Client: A tryptophan on one helix of the NinB protein marks the site for my 65-residue minibinder.

The target sequence is: MQGIGNVKSITRDFITGKAIVAVQFDSVLPQELQNLSNQEKYQITIDKPRKKRSLDANGMLWACIGEIAATLNVDKWQIYLQMLKRYGKYTYIVVKENVVDAVKRQWRECEVIGEIDIHGSKGIQMLCYFGSSTYDSKEFSVLLNGVIAEMQDIGLQPPPSKEMRKALERLEKNEQNKIGTG

The starting binder is: MSYAEQLQELFEENEDIVGPEPIKKATFTEEEWKQILEISDAMLEVFQEAEEAGKEEEIFEFLMN

Backbone model:
Amino acid sequence: MQGIGNVKSITRDFITGKAIVAVQFDSVLPQELQNLSNQEKYQITIDKPRKKRSLDANGMLWACIGEIAATLNVDKWQIYLQMLKRYGKYTYIVVKENVVDAVKRQWRECEVIGEIDIHGSKGIQMLCYFGSSTYDSKEFSVLLNGVIAEMQDIGLQPPPSKEMRKALERLEKNEQNKIGTG
Amino acid sequence: MSYAEQLQELFEENEDIVGPEPIKKATFTEEEWKQILEISDAMLEVFQEAEEAGKEEEIFEFLMN
């Protein structure tokens, strides 16, 4: 059972001392509620929802990348990584030297930018670029506008401004609905 | 907890060391260095456990998709 919702109340059972968290779901299938039992033990996870772009916005981004890739005769993934590097969200991390290769395997667009010495020990500072599915609407707009600029630079026609605006507005609405205003 | 959730939690709990600006300190305290080593080891463990379980796609989806 999974759902989007909010915490309604937090209390304690005065006999057992255990915490009680009441949650409200935005929607849930009645059968999922009926399948719950107070005689069963469950693993319970409450996370802040990550804001994902609407399918239209993400689809538009990949359509633009696909057109660039086809025009330049380059793999779509290569164009995507270059766009992330130029316009994308990033973070810095510091890791032990023996962790660098694992980071490079998992974080496909990253680079070593320096070393940090502490009493003869070495930390490696890396710059790592996030994939677009983790972006909020503002971060996604920066990326999409950058890709549009790249399209125009090579003579391609960008998506119509109205379609672009609608896709971003849907992304922003999804962002607000998932956060909730309780 | 999924491997993606473990990694997300690790980054959120360590914003002083994982963040949008490069570290410009010339030196670190021993406590700061212990944090770096712990975070570095925790990241490696998540990556290795995901690989061993055949769930590298969870890490990829979190980081790159």
């Amino acid at each position: 059972m999974q759902g989007i919702g909010n915490v309604k109340s937090i209390t304690r059972d005065f006999i057992t001392g255990k915490a009680i968290v009441a949650v409200q779901f935005d929607s849930v299938l009645p059968q999922e509620l009926q399948n719950l039992s107070n005689q069963e033990k469950y693993q319970i996870t409450i996370d802040k929802p990550r804001k994902k772009r609407s399918l239209d916005a993400n689809g538009m981004l990949w359509a633009c990348i696909g057109e660039i890739a086809a025009t330049l005769n380059v793999d779509k993934w290569q164009i995507y990584l270059q766009m992330l590097k130029r316009y994308g969200k990033y973070t810095y991390i510091v890791v032990k030297e023996n962790v660098v290769d694992a980071v490079k395997r998992q974080w496909r667009e990253c680079e070593v930018i320096g070393e940090i010495d502490i009493h003869g020990s070495k930390g490696i500072q890396m710059l790592c670029y996030f994939g677009s599915s983790t972006y909020d609407s503002k971060e996604f707009s920066v990326l999409l506008n950058g890709v549009i600029a790249e399209m125009q630079d090579i003579g391609l026609q960008p998506p119509p401004s109205k379609e672009m605006r609608k896709a971003l507005e849907r992304l922003e609405k999804n962002e607000q609905n998932k956060i909730g205003t309780g | 907890m999924s491997y993606a959730e473990q990694l997300q939690e690790l980054f959120e709990e360590n914003e002083d060391i994982v963040g949008p600006e490069p570290i410009k300190k010339a030196t670190f305290t021993e406590e700061e260095w212990k944090q770096i080593l712990e975070i570095s080891d925790a990241m490696l463990e998540v990556f290795q456990e995901a690989e061993e379980a055949g769930k590298e796609e969870e890490i990829f989806e979190f980081l790159m998709n």

Consultant: That is NinB's Trp107, which meets the binder's Phe11, Leu63 and Met64. All structures and outcomes here are computed predictions, not laboratory measurements. Each candidate is compared with the baseline, the best design so far. I mark target residues as NinB's; the rest are the binder's.

Client: Suppose someone swaps in E21I/E51D/F62L. Is that an upgrade?

Consultant: No, a predicted downgrade. Glu51, on helix 2, forms a salt bridge with NinB's Arg105 and a hydrogen bond with its Gln106, and the shorter aspartate may fall short. The other two positions only graze the target. The candidate has no reliable placement, so its new contacts are unknown.

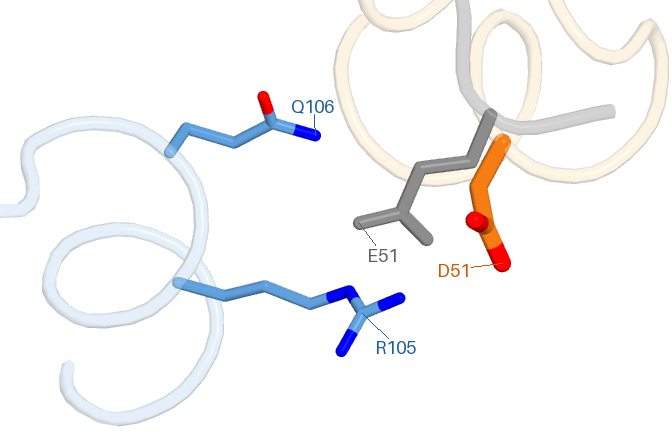
E51D beside NinB's Arg105 and Gln106, with the old side chain gray, the new one orange and target residues blue. Each close-up shows one of several predicted models, with close polar atoms joined by dashes; the text follows the consensus of the predictions, so the two can differ.

Client: Is it true that E51K/I59Y/L63I leaves binding unaffected?

Consultant: No, predicted binding drops sharply. Lysine would put a positive charge against NinB's Arg105, while both helix 3 replacements reshape side chains resting on its Gln106. With the pose uncertain, these are only possible causes.

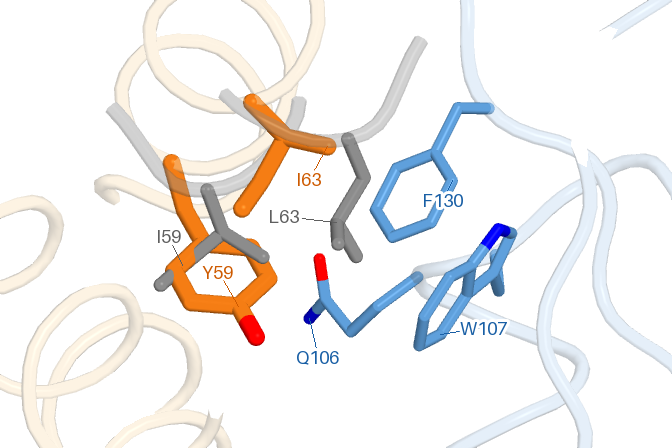
L63I and I59Y overlaid on the baseline pose, near NinB's Gln106, Trp107 and Phe130.

Client: Is E56S/F60V/F62R a gain or a loss?

Consultant: Seemingly a loss, as modelled. Phe60, on helix 3, lies against NinB's Trp77 and Arg108, and valine offers far less surface. That is a plausible cause, though no clear pose confirms it.

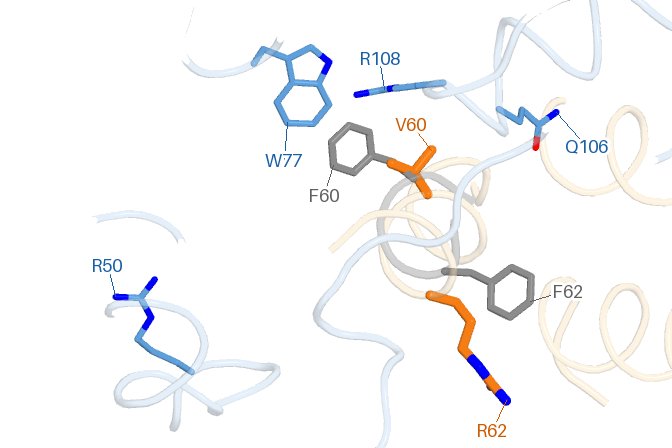
F60V and F62R with NinB's Arg50, Trp77, Gln106 and Arg108.

Client: Would E21D/D41E/F47R be an upgrade?

Consultant: No, a large predicted downgrade, without a settled pose. Phe47, on helix 2, covers NinB's Ala102, Val103 and Gln106, a mostly nonpolar patch that probably suits arginine poorly. Lengthening Asp41 could also disturb its salt bridge with NinB's Lys96.

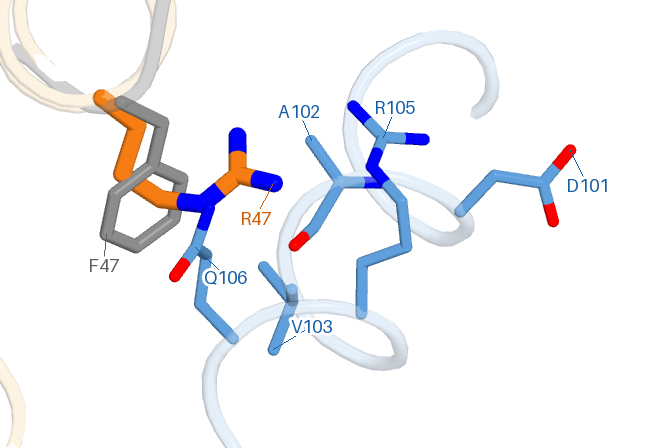
F47R overlaid on the baseline pose, near NinB's Ala102, Val103 and Gln106.

Client: Does P20K/F47A/L63K leave binding unchanged?

Consultant: No, binding is expected to drop. Alanine removes the Phe47 ring, and lysine brings charge to where Leu63 meets NinB's Trp107. Either could cost hydrophobic contact, but the new arrangement is unresolved.

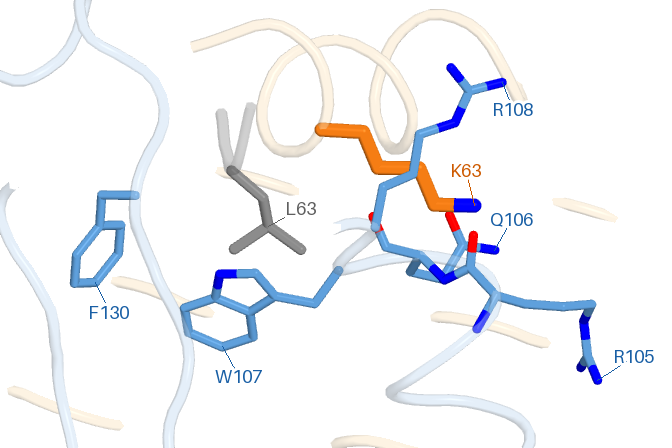
L63K overlaid on the baseline pose, near NinB's Gln106, Trp107 and Phe130.

Client: Gain or loss for E5M/E56A?

Consultant: A large predicted loss, with no dependable pose. Glu5 has no lasting target contact and Glu56 only brushes NinB's Gln106, so the contacts don't explain it.

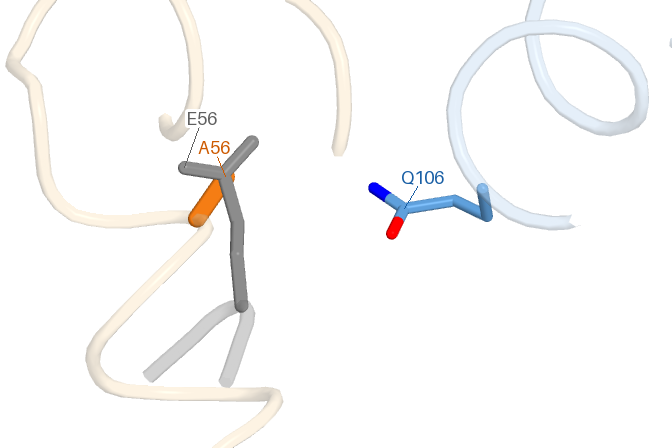
E56A overlaid on the baseline pose, beside NinB's Gln106.

Client: Suppose I use I23L/F28Y/F47D. Is that better?

Consultant: No, it is predicted to be far worse. In the loop, Ile23 touches NinB's Val94 and Ile116, and Phe28 its Ile116 and Ile118. Both change, while aspartate puts charge at the nonpolar Phe47 site. Any could contribute, and the pose is unclear.

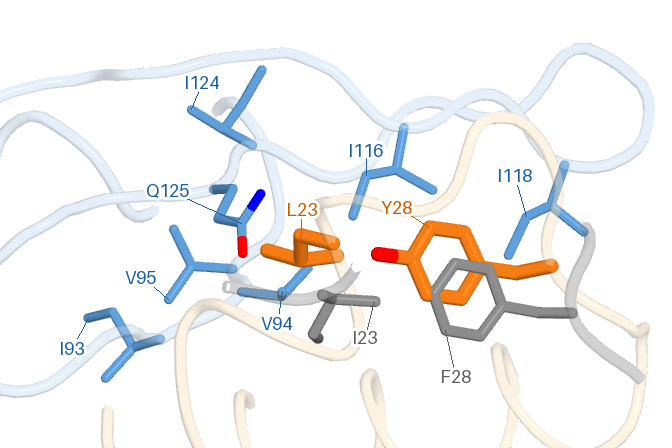
I23L and F28Y overlaid on the baseline pose, near NinB's Val94, Ile116 and Ile118.

Client: Is binding indifferent to E5K/D41A?

Consultant: No, predicted binding falls. Alanine cannot keep Asp41's salt bridge with NinB's Lys96. That may matter, but Glu5 changes too, and no firm pose emerges.

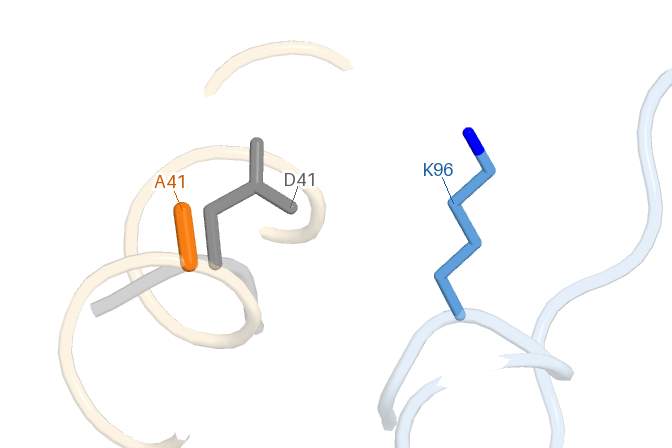
D41A beside NinB's Lys96.

Client: Which way does Q8D/L63S go?

Consultant: Toward a large loss, by prediction. Gln8 has no stable target contact, whereas Leu63 leans on NinB's Gln106 and Trp107. Small, polar serine probably covers them poorly, though the candidate's placement is uncertain.

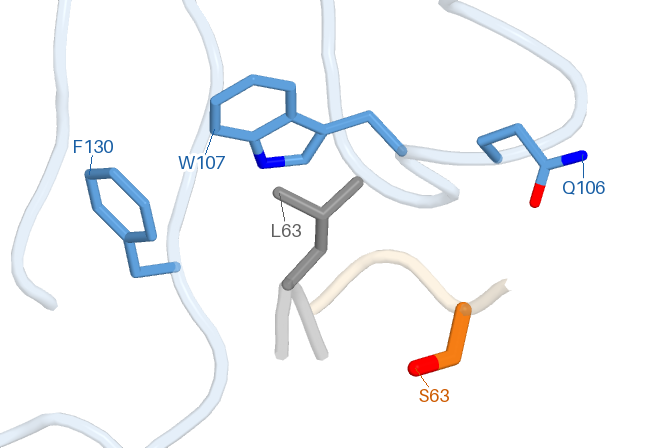
L63S overlaid on the baseline pose, near NinB's Gln106, Trp107 and Phe130.

Client: Would I36A/M64I improve things?

Consultant: No, it is a predicted downgrade. Ile36, on helix 2, touches NinB's Val94, and Met64 its Trp107. Alanine trims one side chain and isoleucine reshapes the other; lacking a trustworthy pose, I cannot apportion the effect.

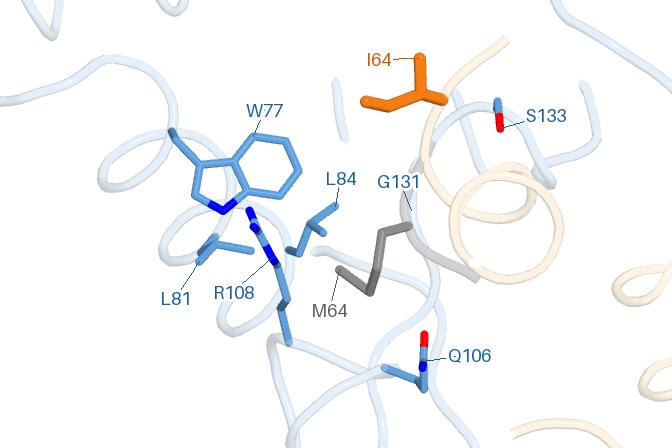
M64I overlaid on the baseline pose, near NinB's Trp77, Leu81 and Leu84.

Client: Is it true that D41M/L44Y/F60W makes no difference?

Consultant: No, modelled binding drops. Methionine forfeits the salt bridge with NinB's Lys96, and larger side chains at 44 and 60 may crowd its Val99 and Trp77. The new contacts remain undetermined.

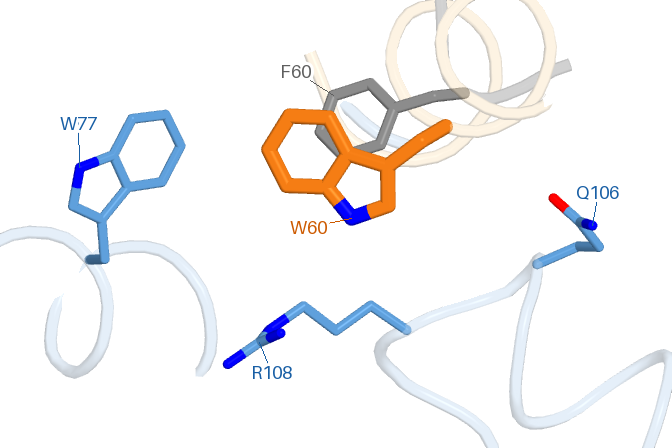
F60W with NinB's Trp77, Gln106 and Arg108.

Client: Is F11W/F47M/M64W a gain or a loss?

Consultant: A predicted loss, with an unreliable pose. Two bulky tryptophans replace residues touching NinB's Trp107, and position 47 loses its ring. All remain hydrophobic, so shape may be the problem.

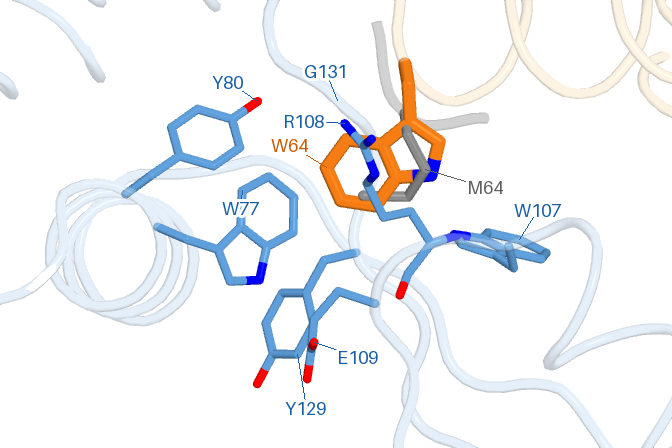
M64W with NinB's Trp77, Tyr80, Trp107 and Glu109.

Client: Suppose L37R/L44V goes in. An upgrade?

Consultant: No, an expected downgrade. Leu37 lies along NinB's Lys96, which arginine might repel, and valine may not reach its Val99 as Leu44 does. No clear pose tests either idea.

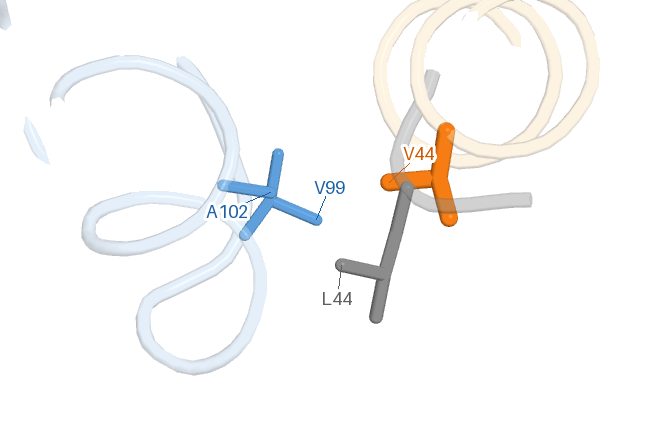
L44V beside NinB's Val99 and Ala102.

Client: Does N14Q/L63F leave binding unaffected?

Consultant: No, predicted binding rises greatly, and this becomes the baseline. Asn14, on helix 1, has no steady contact, but the longer Gln14 touches NinB's Val94 and hydrogen-bonds to its backbone. Phe63 keeps NinB's Trp107 and the backbone bond to its Gly131, trading contact with its Gln106 for its Phe130. A ring plausibly suits those aromatic neighbours, though neither replacement is tested alone. The gain comes despite Gly19 losing its backbone bonds to NinB's Thr91 and Tyr92.

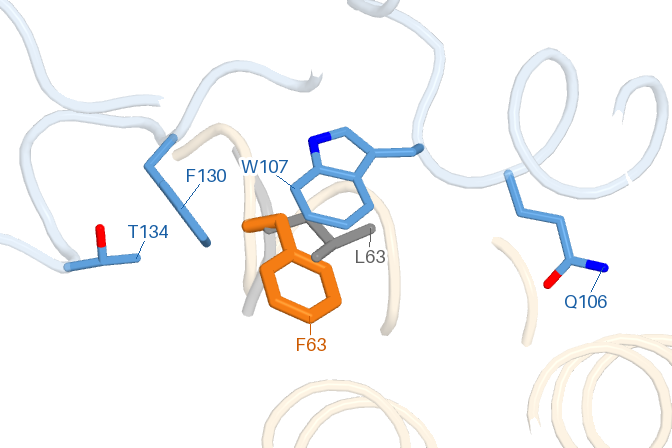
L63F with NinB's Gln106, Trp107, Phe130 and Thr134.

Client: On that baseline, is E30D/F62L a gain or a loss?

Consultant: Seemingly neither; the prediction is a wash. Glu30, on helix 2, rests against NinB's His119 and bonds to it through the backbone; Asp30 keeps a hydrogen bond but is less snug. Position 62 stays at the fringe, which may explain its tolerance.

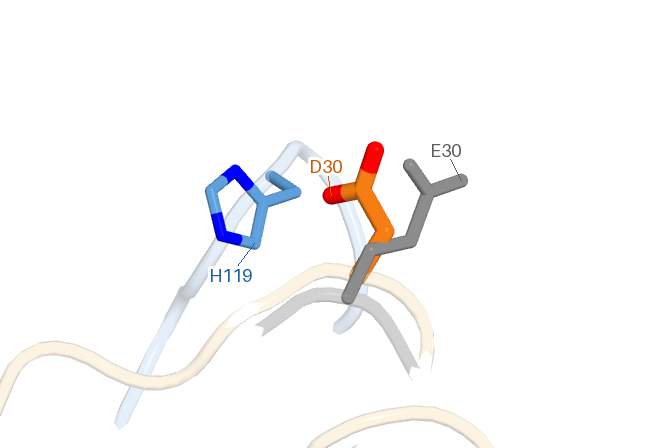
E30D beside NinB's His119.

Client: Would K25D/W33Q/M64I be an upgrade?

Consultant: No, more of a wash, as computed. Trp33, on helix 2, spans NinB's Val94, Ile116, Ile118 and Gly123. Gln33 keeps only Ile118 of those but hydrogen-bonds to NinB's His119, perhaps compensating. Ile64 shifts from NinB's Trp107 and Glu109 to its Trp77, and position 25 stays clear of the target.

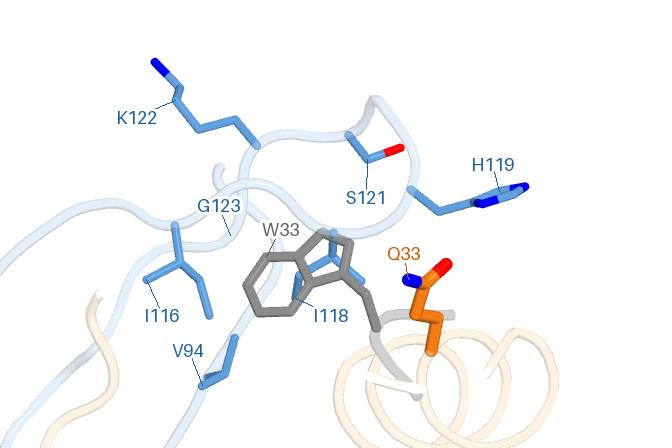
W33Q with NinB's Val94, Ile116, Ile118, His119 and Gly123.

Client: Is it true that I59Q/F62L leaves binding unaffected?

Consultant: Yes, essentially unaffected in the prediction. Gln59 replaces a nonpolar contact with NinB's Gln106 by a hydrogen bond. Leu62 settles against NinB's Thr134, its backbone bonding to the neighbouring Ser133. Glu56 loses contact with NinB's Arg105 and Gln106, so the changes may cancel.

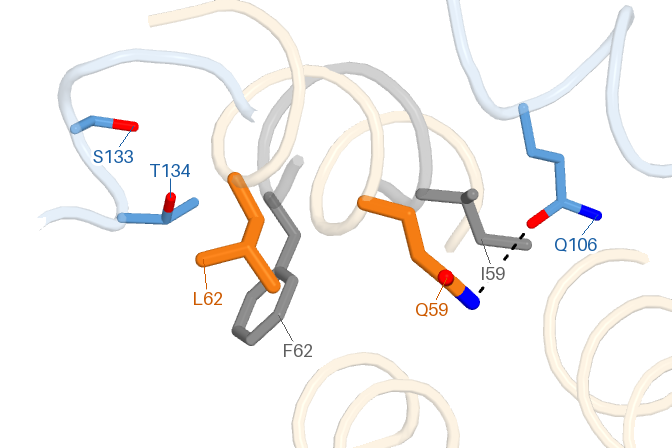
F62L and I59Q with NinB's Gln106, Ser133 and Thr134.

Client: Gain or loss for F11V/F60Y/M64I?

Consultant: A predicted gain, and it becomes the baseline. Tyr60 keeps the ring against NinB's Trp77 and Arg108 and adds a hydrogen bond to that tryptophan. Ile64 also reaches it, while retaining NinB's Trp107 and Glu109. The smaller Val11 still touches NinB's Ile93 and Trp107. The new bond may help, but the credit is shared, and M64I also appears in a loss and a wash.

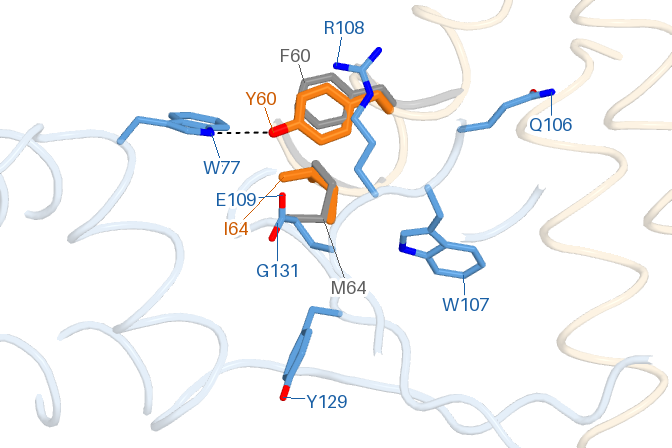
M64I and F60Y with NinB's Trp77, Trp107, Arg108 and Glu109.

Client: Which design is best overall?

Consultant: The one carrying F11V/N14Q/F60Y/L63F/M64I. Its predicted binding is far better than the start's, and its interface is modelled with confidence.

Its sequence is: MSYAEQLQELVEEQEDIVGPEPIKKATFTEEEWKQILEISDAMLEVFQEAEEAGKEEEIYEFFIN

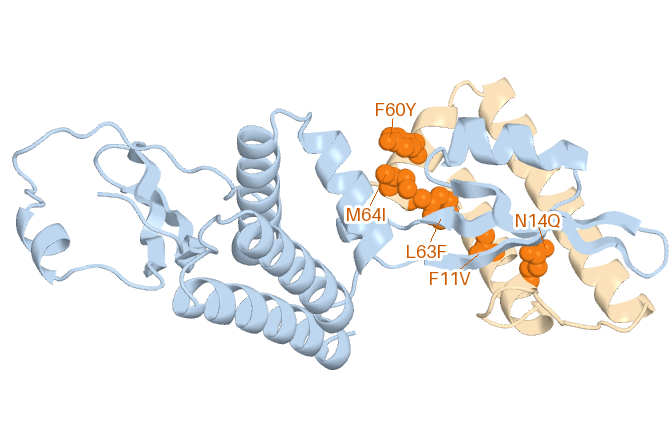
The final complex, with NinB pale blue, the binder pale orange and side chains differing from the start as orange spheres.

Client: What does this target want from a binder?

Consultant: The predictions favor hydrophobic cover around NinB's Trp107 from Leu7, Val11, Phe63 and Ile64, with the ring at 63 also reaching its Phe130. They favor tyrosine at 60 beside NinB's Trp77, and glutamine at 14 to reach the backbone of its Val94. Phe47 and Leu44 cover the nonpolar helix face around NinB's Val99, while Ile23, Phe28 and Trp33 cover its strands. Acidic Asp41 and Glu51 pair with NinB's Lys96 and Arg105.

Positions 30, 33, 59 and 62 appear to allow some variation. The predictions argue against replacing Phe47, putting small polar or charged residues at 63, using valine or tryptophan at 60, and disturbing those salt bridges. Every candidate combines replacements, so these preferences remain inferences.